The target is a VapC family toxin from a type II toxin-antitoxin system of a Marinimicrobia bacterium, and the binder is a nanobody. The site is a largely helical surface, with a loop and part of a strand, where hydrophobic side chains lie among charged ones.

Target sequence: MIVVDTNVIAYLMINGEFTDRAKKVFMKDPEWVAPVLWKYEFLNILATLVNTGRADLNDVIKHYEKTIKILSRIEKEPNYDNVLSLTKHHKISAYDAQFVSLAMEINIPLITQDNQLLENFPDLAKSMHQFIS

Starting nanobody: QVQLQESGGGLVQAGGSLRLSCAASERTDEIFSMGWFRQAPGREREFLAQIILISGDTYYAESVKDRTTISRDNAKNTVYLEMNNLNADDTGIYFCAAAGFGVRPMSLDMDYWGQGTQVTVSS

Co-folded model of the target and the binder:
């Protein structure tokens, strides 16, 4: 069981440069967990693809609807007291703190490509490359 | 419950090609991936190929990846297996399988299985 950040989900669900690494992460551990926030962040990723001309609006609408339905079972909520404590002590956003807090509470790795999280939580956070090596 | 129906099996000449299809029905919105497995006489079931339906991304067994293609038709909830340069070792029962999210890729732990279709490679 691993907590995955929204970018790792996006790399698996949207074919691109890091999809091969995300596939290897999924091969190593298919039991993914993320806060409910993941689907709102995923929606924003898709919106950016549309607004930058990288994806068609109708395809993105269908893709979003299918993705959130298939992945609804991965959703777990952190303790928000812990989230707020993390933002104070580590100067990270409440968005990032939800993923970190969830990984701490369950005592499992956080898989992320965010260099700030990797630097701030070296015993908890792993890059995709570090996790599959 | 998801139901899977394989078609396209039968007798094939050595050096020939095979095209199998698998149609999924009932609760197909629960399916994250579909794949193909085979079981030769007297051997264990083995993984061949798998596709993530939403992205089109694939996994292949190393032993067959150079002559095998899995593809999808999402409009028909159907996946296809194409395999070239067949030989006698390719004889066996070919199974379609499907899984929801959270099942390890390339694993025999798939959630749903078809009944299988016989493929026989003759010299």
């Amino acid at each position: 069981m691993i907590v995955v950040d929204t970018n790792v989900i996006a790399y698996l669900m949207i074919n691109g440069e890091f999809t091969d690494r995300a596939k290897k992460v999924f091969m190593k551990d298919p039991e993914w967990v993320a806060p409910v926030l993941w689907k709102y962040e995923f929606l924003n990723i898709l919106a950016t693809l549309v607004n930058t001309g990288r994806a068609d609006l109708n395809d993105v609408i269908k893709h979003y609807e299918k993705t959130i339905k298939i992945l609804s079972r991965i959703e777990k909520e952190p303790n928000y007291d812990n989230v707020l404590s993390l933002t104070k002590h580590h100067k990270i956003s409440a968005y990032d703190a939800q993923f970190v807090s969830l990984a701490m509470e369950i005592n499992i790795p956080l898989i992320t490509q965010d260099n700030q999280l990797l630097e701030n939580f070296p015993d908890l956070a792993k890059s995709m490359h570090q996790f599959i090596s | 419950q998801v139901q899977l129906q394989e078609s396209g099996g039968g007798l094939v000449q050595a050096g020939g090609s095979l095209r199998l299809s698998c149609a999924a029905s009932e609760r197909t919105d629960e399916i994250f991936s579909m794949g193909w497995f085979r079981q030769a006489p007297g051997r264990e079931r083995e993984f061949l190929a798998q596709i993530i339906l939403i992205s089109g991304d694939t996994y292949y067994a190393e032993s067959v990846k150079d002559r095998t293609t899995i593809s999808r038709d999402n409009a028909k909830n159907t996946v296809y297996l194409e395999m070239n340069n067949l030989n006698a070792d390719d004889t066996g029962i070919y199974f379609c399988a499907a899984a929801g999210f959270g099942v390890r890729p390339m694993s025999l732990d798939m959630d749903y299985w078809g009944q299988g279709t016989q493929v026989t490679v003759s010299s």

Residues are numbered sequentially along each chain, not by an antibody scheme. All structures and binding outcomes here are computed, with no measured affinity behind them. Each variant is compared with the parent sequence, meaning the best design up to that point.

What does F101Y, in the nanobody's CDR3, do?

Result: Computed binding goes down sharply. F101 nestles among target L12, F26, W32, L71 and I74, whereas the tyrosine variant has no reliable pose. The added hydroxyl is probably hard to accommodate in such nonpolar surroundings.

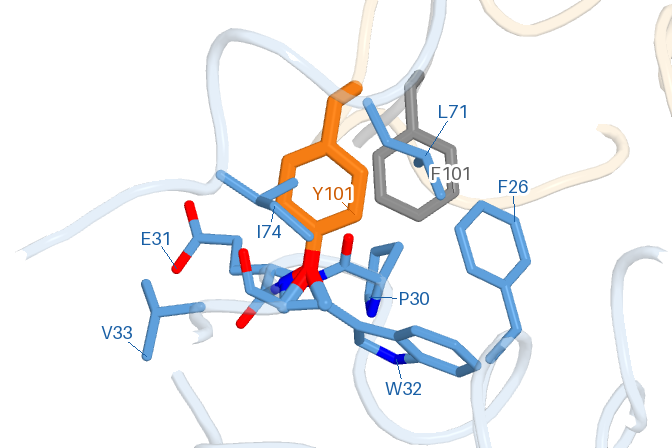
F101Y near target F26, W32, L71 and I74, with the old side chain gray, the new one orange and target residues blue. The close-ups each come from a single predicted structure, whose polar contacts are dashed; some don't hold up in repeat predictions, and the text doesn't count them.

How does I54L in CDR2 fare?

Result: It is a poorer predicted binder. Leucine touches target M13, H63, K66 and T67 just as isoleucine does, but binder Y59 loses its hydrogen bond to the backbone of target K23. The different branching may shift the loop a little.

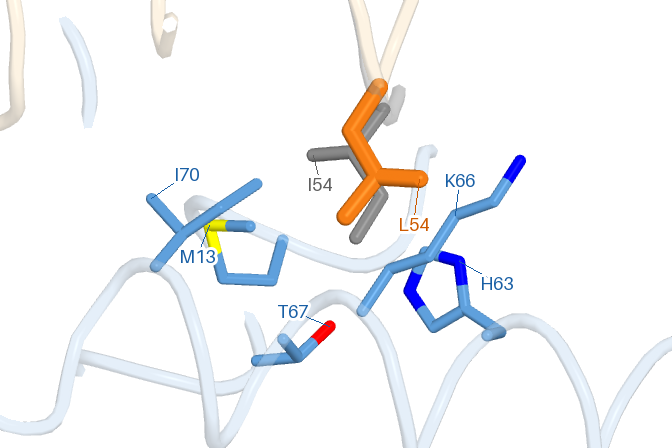
I54L with target M13, H63, K66, T67 and I70.

What follows from E30D in CDR1?

Result: The variant scores far below the parent sequence. E30 has no lasting target contact, and the shorter aspartate only grazes target K69 and I70. Binder I54 trades target M13 for I70, and binder Y59 loses its hydrogen bond to target K23. These small shifts do not readily explain so large a drop.

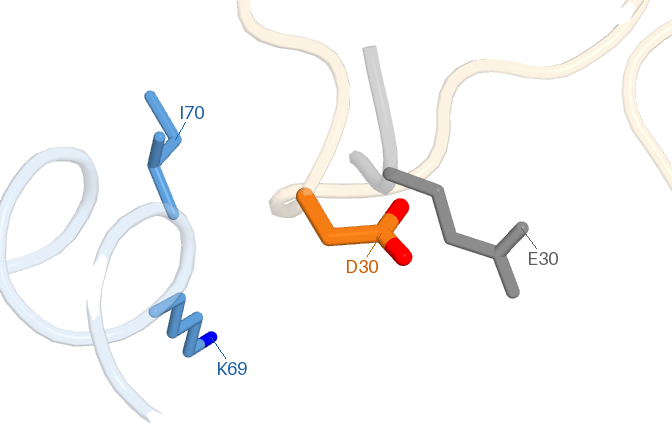
E30D beside target K69 and I70.

And I54F in CDR2?

Result: Computed binding goes up, and I54F is carried forward. The ring keeps target M13, H63 and K66 while letting go of T67, and may cover this patch better than an aliphatic side chain. Binder D57 and D111 gain salt bridges to target K23 and R73, respectively. Meanwhile binder F32 leaves target M13, and binder T58 and Y59 lose their hydrogen bonds to target K23, so the gain may reflect a wider resettling.

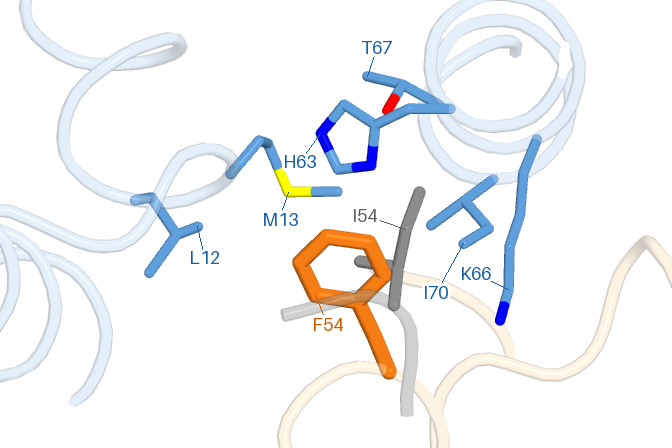
I54F among target L12, M13, H63, K66, T67 and I70.

What about F101V in CDR3?

Result: This is a much poorer predicted binder. The phenylalanine reaches target L12, F26, W32, I70, L71 and I74; with valine, the complex cannot be placed with confidence. Valine is probably too small to fill the space. Together with the tyrosine variant, this suggests a need for both bulk and a nonpolar tip.

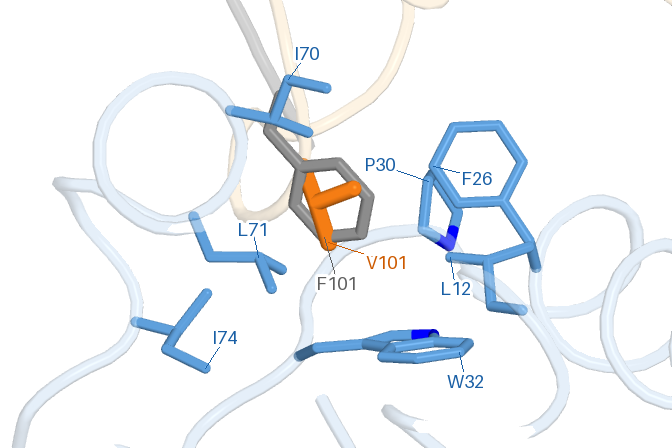
F101V with target L12, F26, W32, I70, L71 and I74.

Does G100R in CDR3 make a difference?

Result: Computed binding is essentially unchanged. Glycine only brushes target R73. Arginine lies against it but brings positive charges together, and binder D111 loses its salt bridge to R73. The added contact and the electrostatic cost may cancel. Position 100 stays glycine.

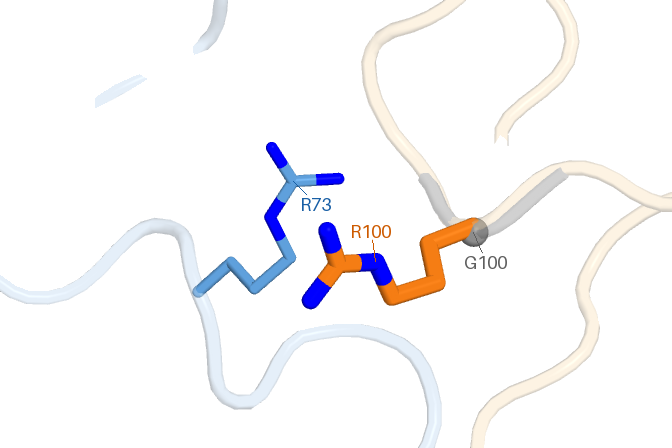
G100R next to target R73.

What happens with S55F in CDR2?

Result: The variant scores above the parent sequence, so F55 joins F54. Serine makes no persistent contact, while phenylalanine rests on target L12 and K23. The ring plausibly buries new surface against the leucine and the hydrocarbon stem of the lysine.

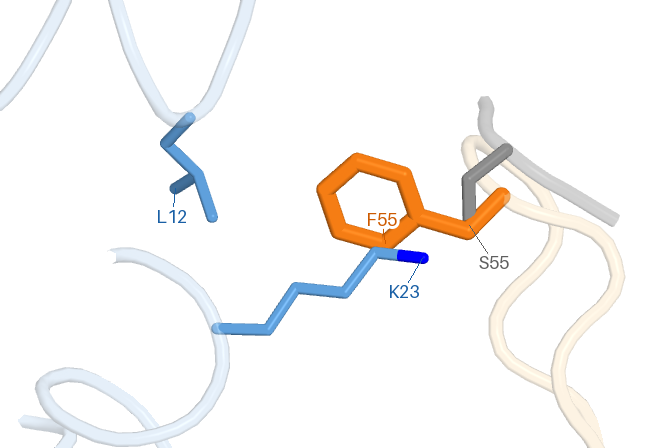
S55F with target L12 and K23.

How does P105K in CDR3 compare?

Result: Computed binding goes down steeply. Proline sits against target F26 and M27, but lysine retains only M27, and binder R104 loses its hydrogen bond to the M27 backbone. A flexible, charged residue probably neither suits this hydrophobic spot nor holds the loop as proline does.

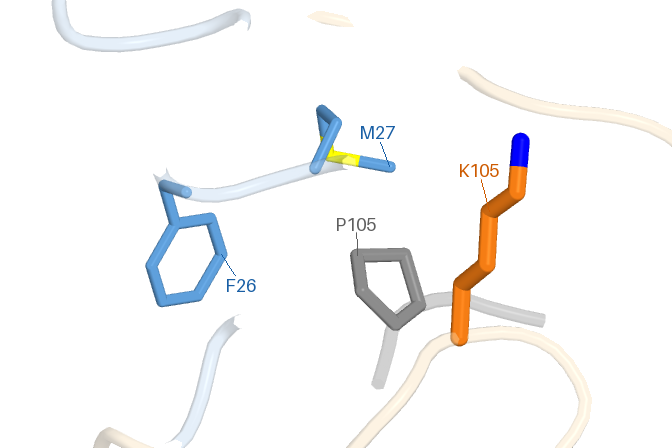
P105K beside target F26 and M27.

What is the effect of D57N in CDR2?

Result: It makes a poorer predicted binder. The aspartate's salt bridge with target K23 becomes a neutral hydrogen bond. Since the side chains are nearly the same shape, the negative charge is the likely difference.

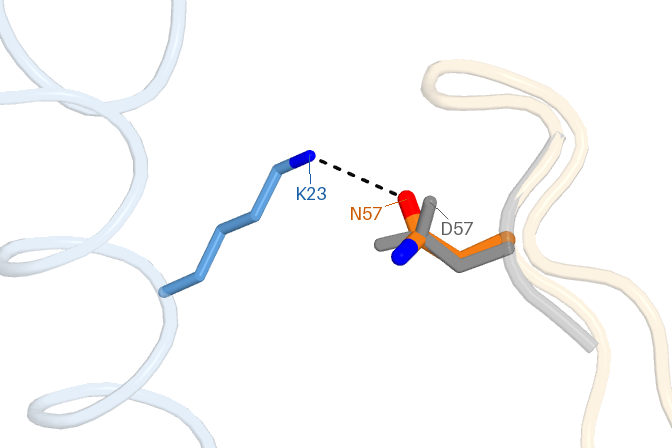
D57N with target K23.

And G100D in CDR3?

Result: The variant scores about level with the parent sequence and is not kept. Where glycine hardly meets target R73, aspartate forms a salt bridge, and binder E30 picks up contact with target K69. However, binder D111 loses its own bridge to R73, so the new charge pair seems merely to replace the old one.

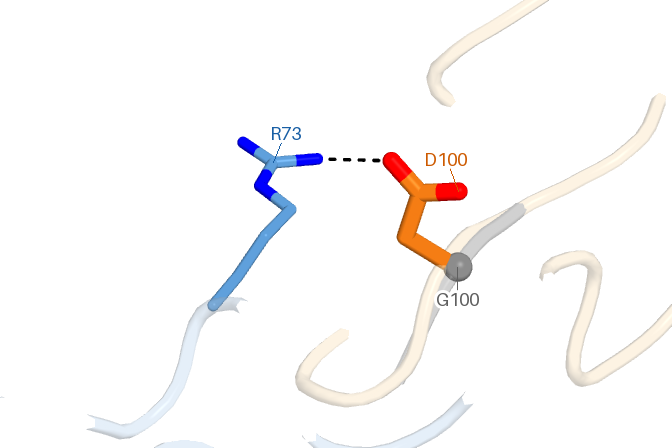
G100D next to target R73.

What does F54I/R104Y, spanning CDR2 and CDR3, do?

Result: Computed binding goes down heavily, and no dependable pose emerges. In the parent sequence, F54 contacts target M13, H63, K66 and I70, while R104 hydrogen-bonds to the backbone of target M27 and K28 and leans on P30. Isoleucine has already ranked below phenylalanine at position 54, but the share of each substitution here is unknown.

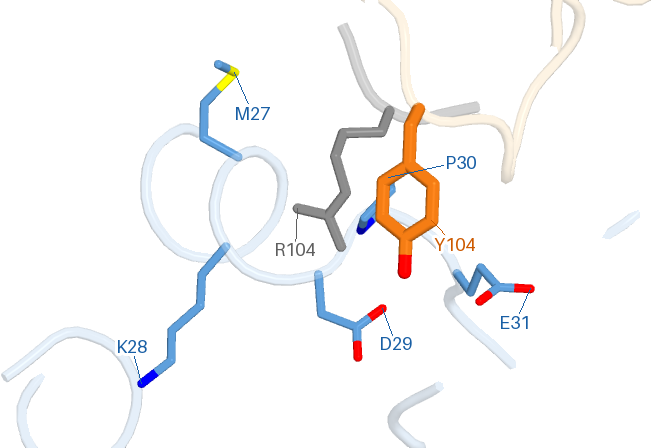
R104Y laid onto the parent's pose, near target M27, K28, D29, P30 and E31.

How does G100R/M106G in CDR3 turn out?

Result: It is a better predicted binder, and both substitutions enter the parent sequence. Unlike glycine, R100 hydrogen-bonds to target S72 and presses against R73, despite the like charges. Position 106 has no stable target contact as either methionine or glycine, though glycine might let the loop settle differently. G100R alone was neutral before F55 arrived, and M106G is untested alone, so neither can take the credit.

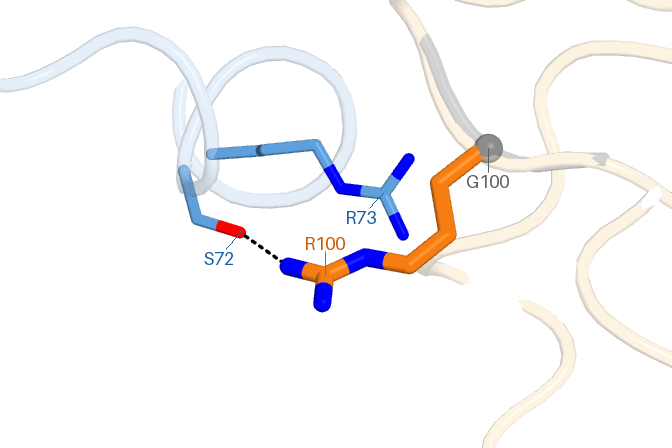
G100R with target S72 and R73.

What about P105I in CDR3?

Result: The variant scores far below the parent sequence. Proline's fit against target F26 and M27 gives way to a complex with no trustworthy pose. Isoleucine is hydrophobic, so nonpolar character alone appears insufficient; proline's compact ring and backbone restraint may be what count.

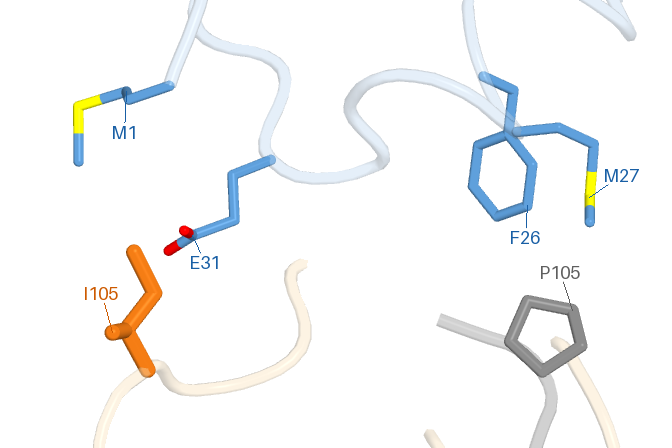
P105I laid onto the parent's pose, near target M1, F26, M27 and E31.

What comes of D29W/R104D, in CDR1 and CDR3?

Result: This is a far poorer predicted binder, with an unresolved pose. Tryptophan cannot reproduce the salt bridge from binder D29 to target K69. Aspartate cannot donate R104's hydrogen bonds to the backbone of target M27 and K28, and it may be repelled by nearby target D29 and E31. Either substitution, or both, could be responsible.

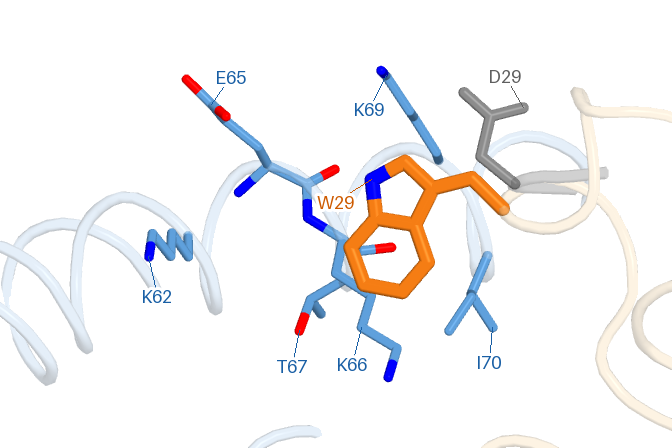
D29W laid onto the parent's pose, near target K62, E65, K66, T67, K69 and I70.

How does F55D/P105L, in CDR2 and CDR3, fare?

Result: Computed binding goes down. D55 swaps the ring's contact with target L12 and K23 for a salt bridge to K23, while L105 still meets target F26 and M27. Binder F101 gains a backbone hydrogen bond to target R73, but binder F54 pulls away from target H63, K66 and I70. The new polar bonds apparently fail to repay the lost packing, though the substitutions' effects cannot be separated.

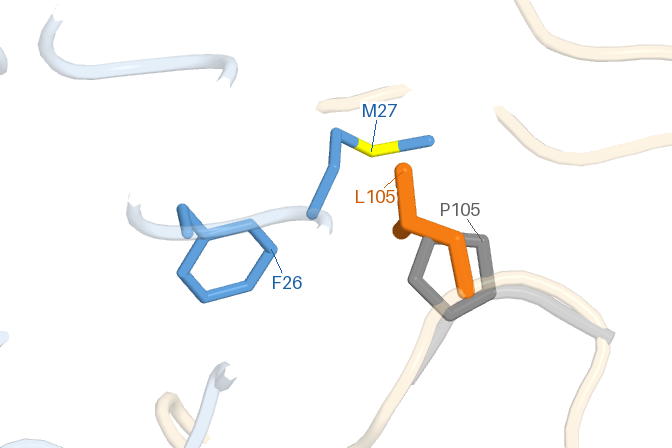
P105L beside target F26 and M27.

What does R104G in CDR3 change?

Result: Computed binding holds about steady, and the parent sequence keeps R104. Glycine gives up the hydrogen bonds to target M27 and K28 and only skims P30, while binder P105 loses contact with target F26. Those interactions therefore seem to add little overall, and their loss alone is unlikely to explain the earlier R104Y and R104D pairs.

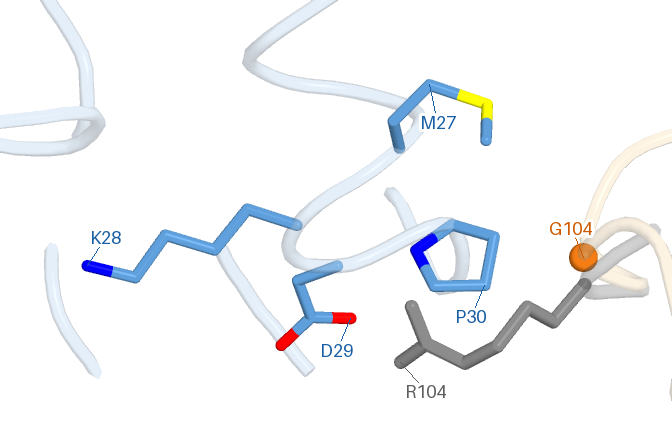
R104G with target M27, K28, D29 and P30.

The best design overall is I54F/S55F/G100R/M106G, a far better predicted binder than the starting nanobody, with a confidently modelled interface.

Final nanobody: QVQLQESGGGLVQAGGSLRLSCAASERTDEIFSMGWFRQAPGREREFLAQIILFFGDTYYAESVKDRTTISRDNAKNTVYLEMNNLNADDTGIYFCAAARFGVRPGSLDMDYWGQGTQVTVSS

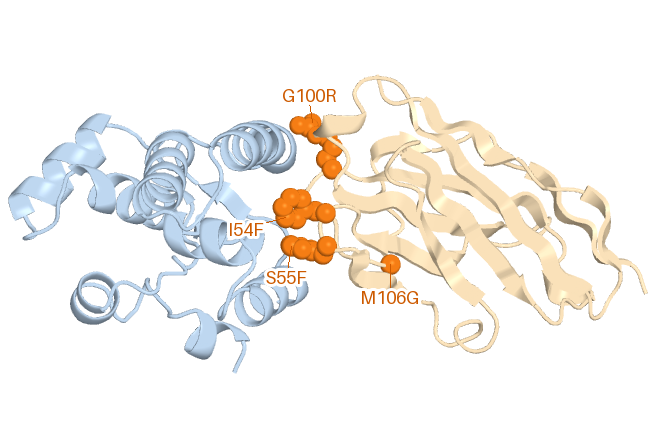
The final complex, with the target pale blue, the binder pale orange and side chains that differ from the start as orange spheres.

For this target, the predictions favor a hydrophobic core of well-fitted rings. Binder F101 fills the hollow formed by target L12, F26, W32, I70, L71 and I74, and binder P105 covers target F26 and M27. In CDR2, phenylalanine is favored at position 54, against target M13, H63, K66 and I70, and at position 55, against target L12 and K23. Binder F32 and Y59 add packing, though neither was varied.

Around that core, acidic binder residues meet basic target ones: D57 with K23, D29 with K69 and D111 with R73. Only the D57 charge was tested alone, and the predictions favor keeping it. Position 100 tolerates glycine or either charge, with arginine coming out ahead when paired with G106, and position 104 accepts glycine as well as arginine.

The predictions argue against a smaller or hydroxyl-bearing side chain at binder position 101, lysine or isoleucine at 105, aliphatic residues at 54, and shortening binder E30 to aspartate. They also give little reason to add a salt bridge that displaces an existing one or comes at the cost of hydrophobic packing.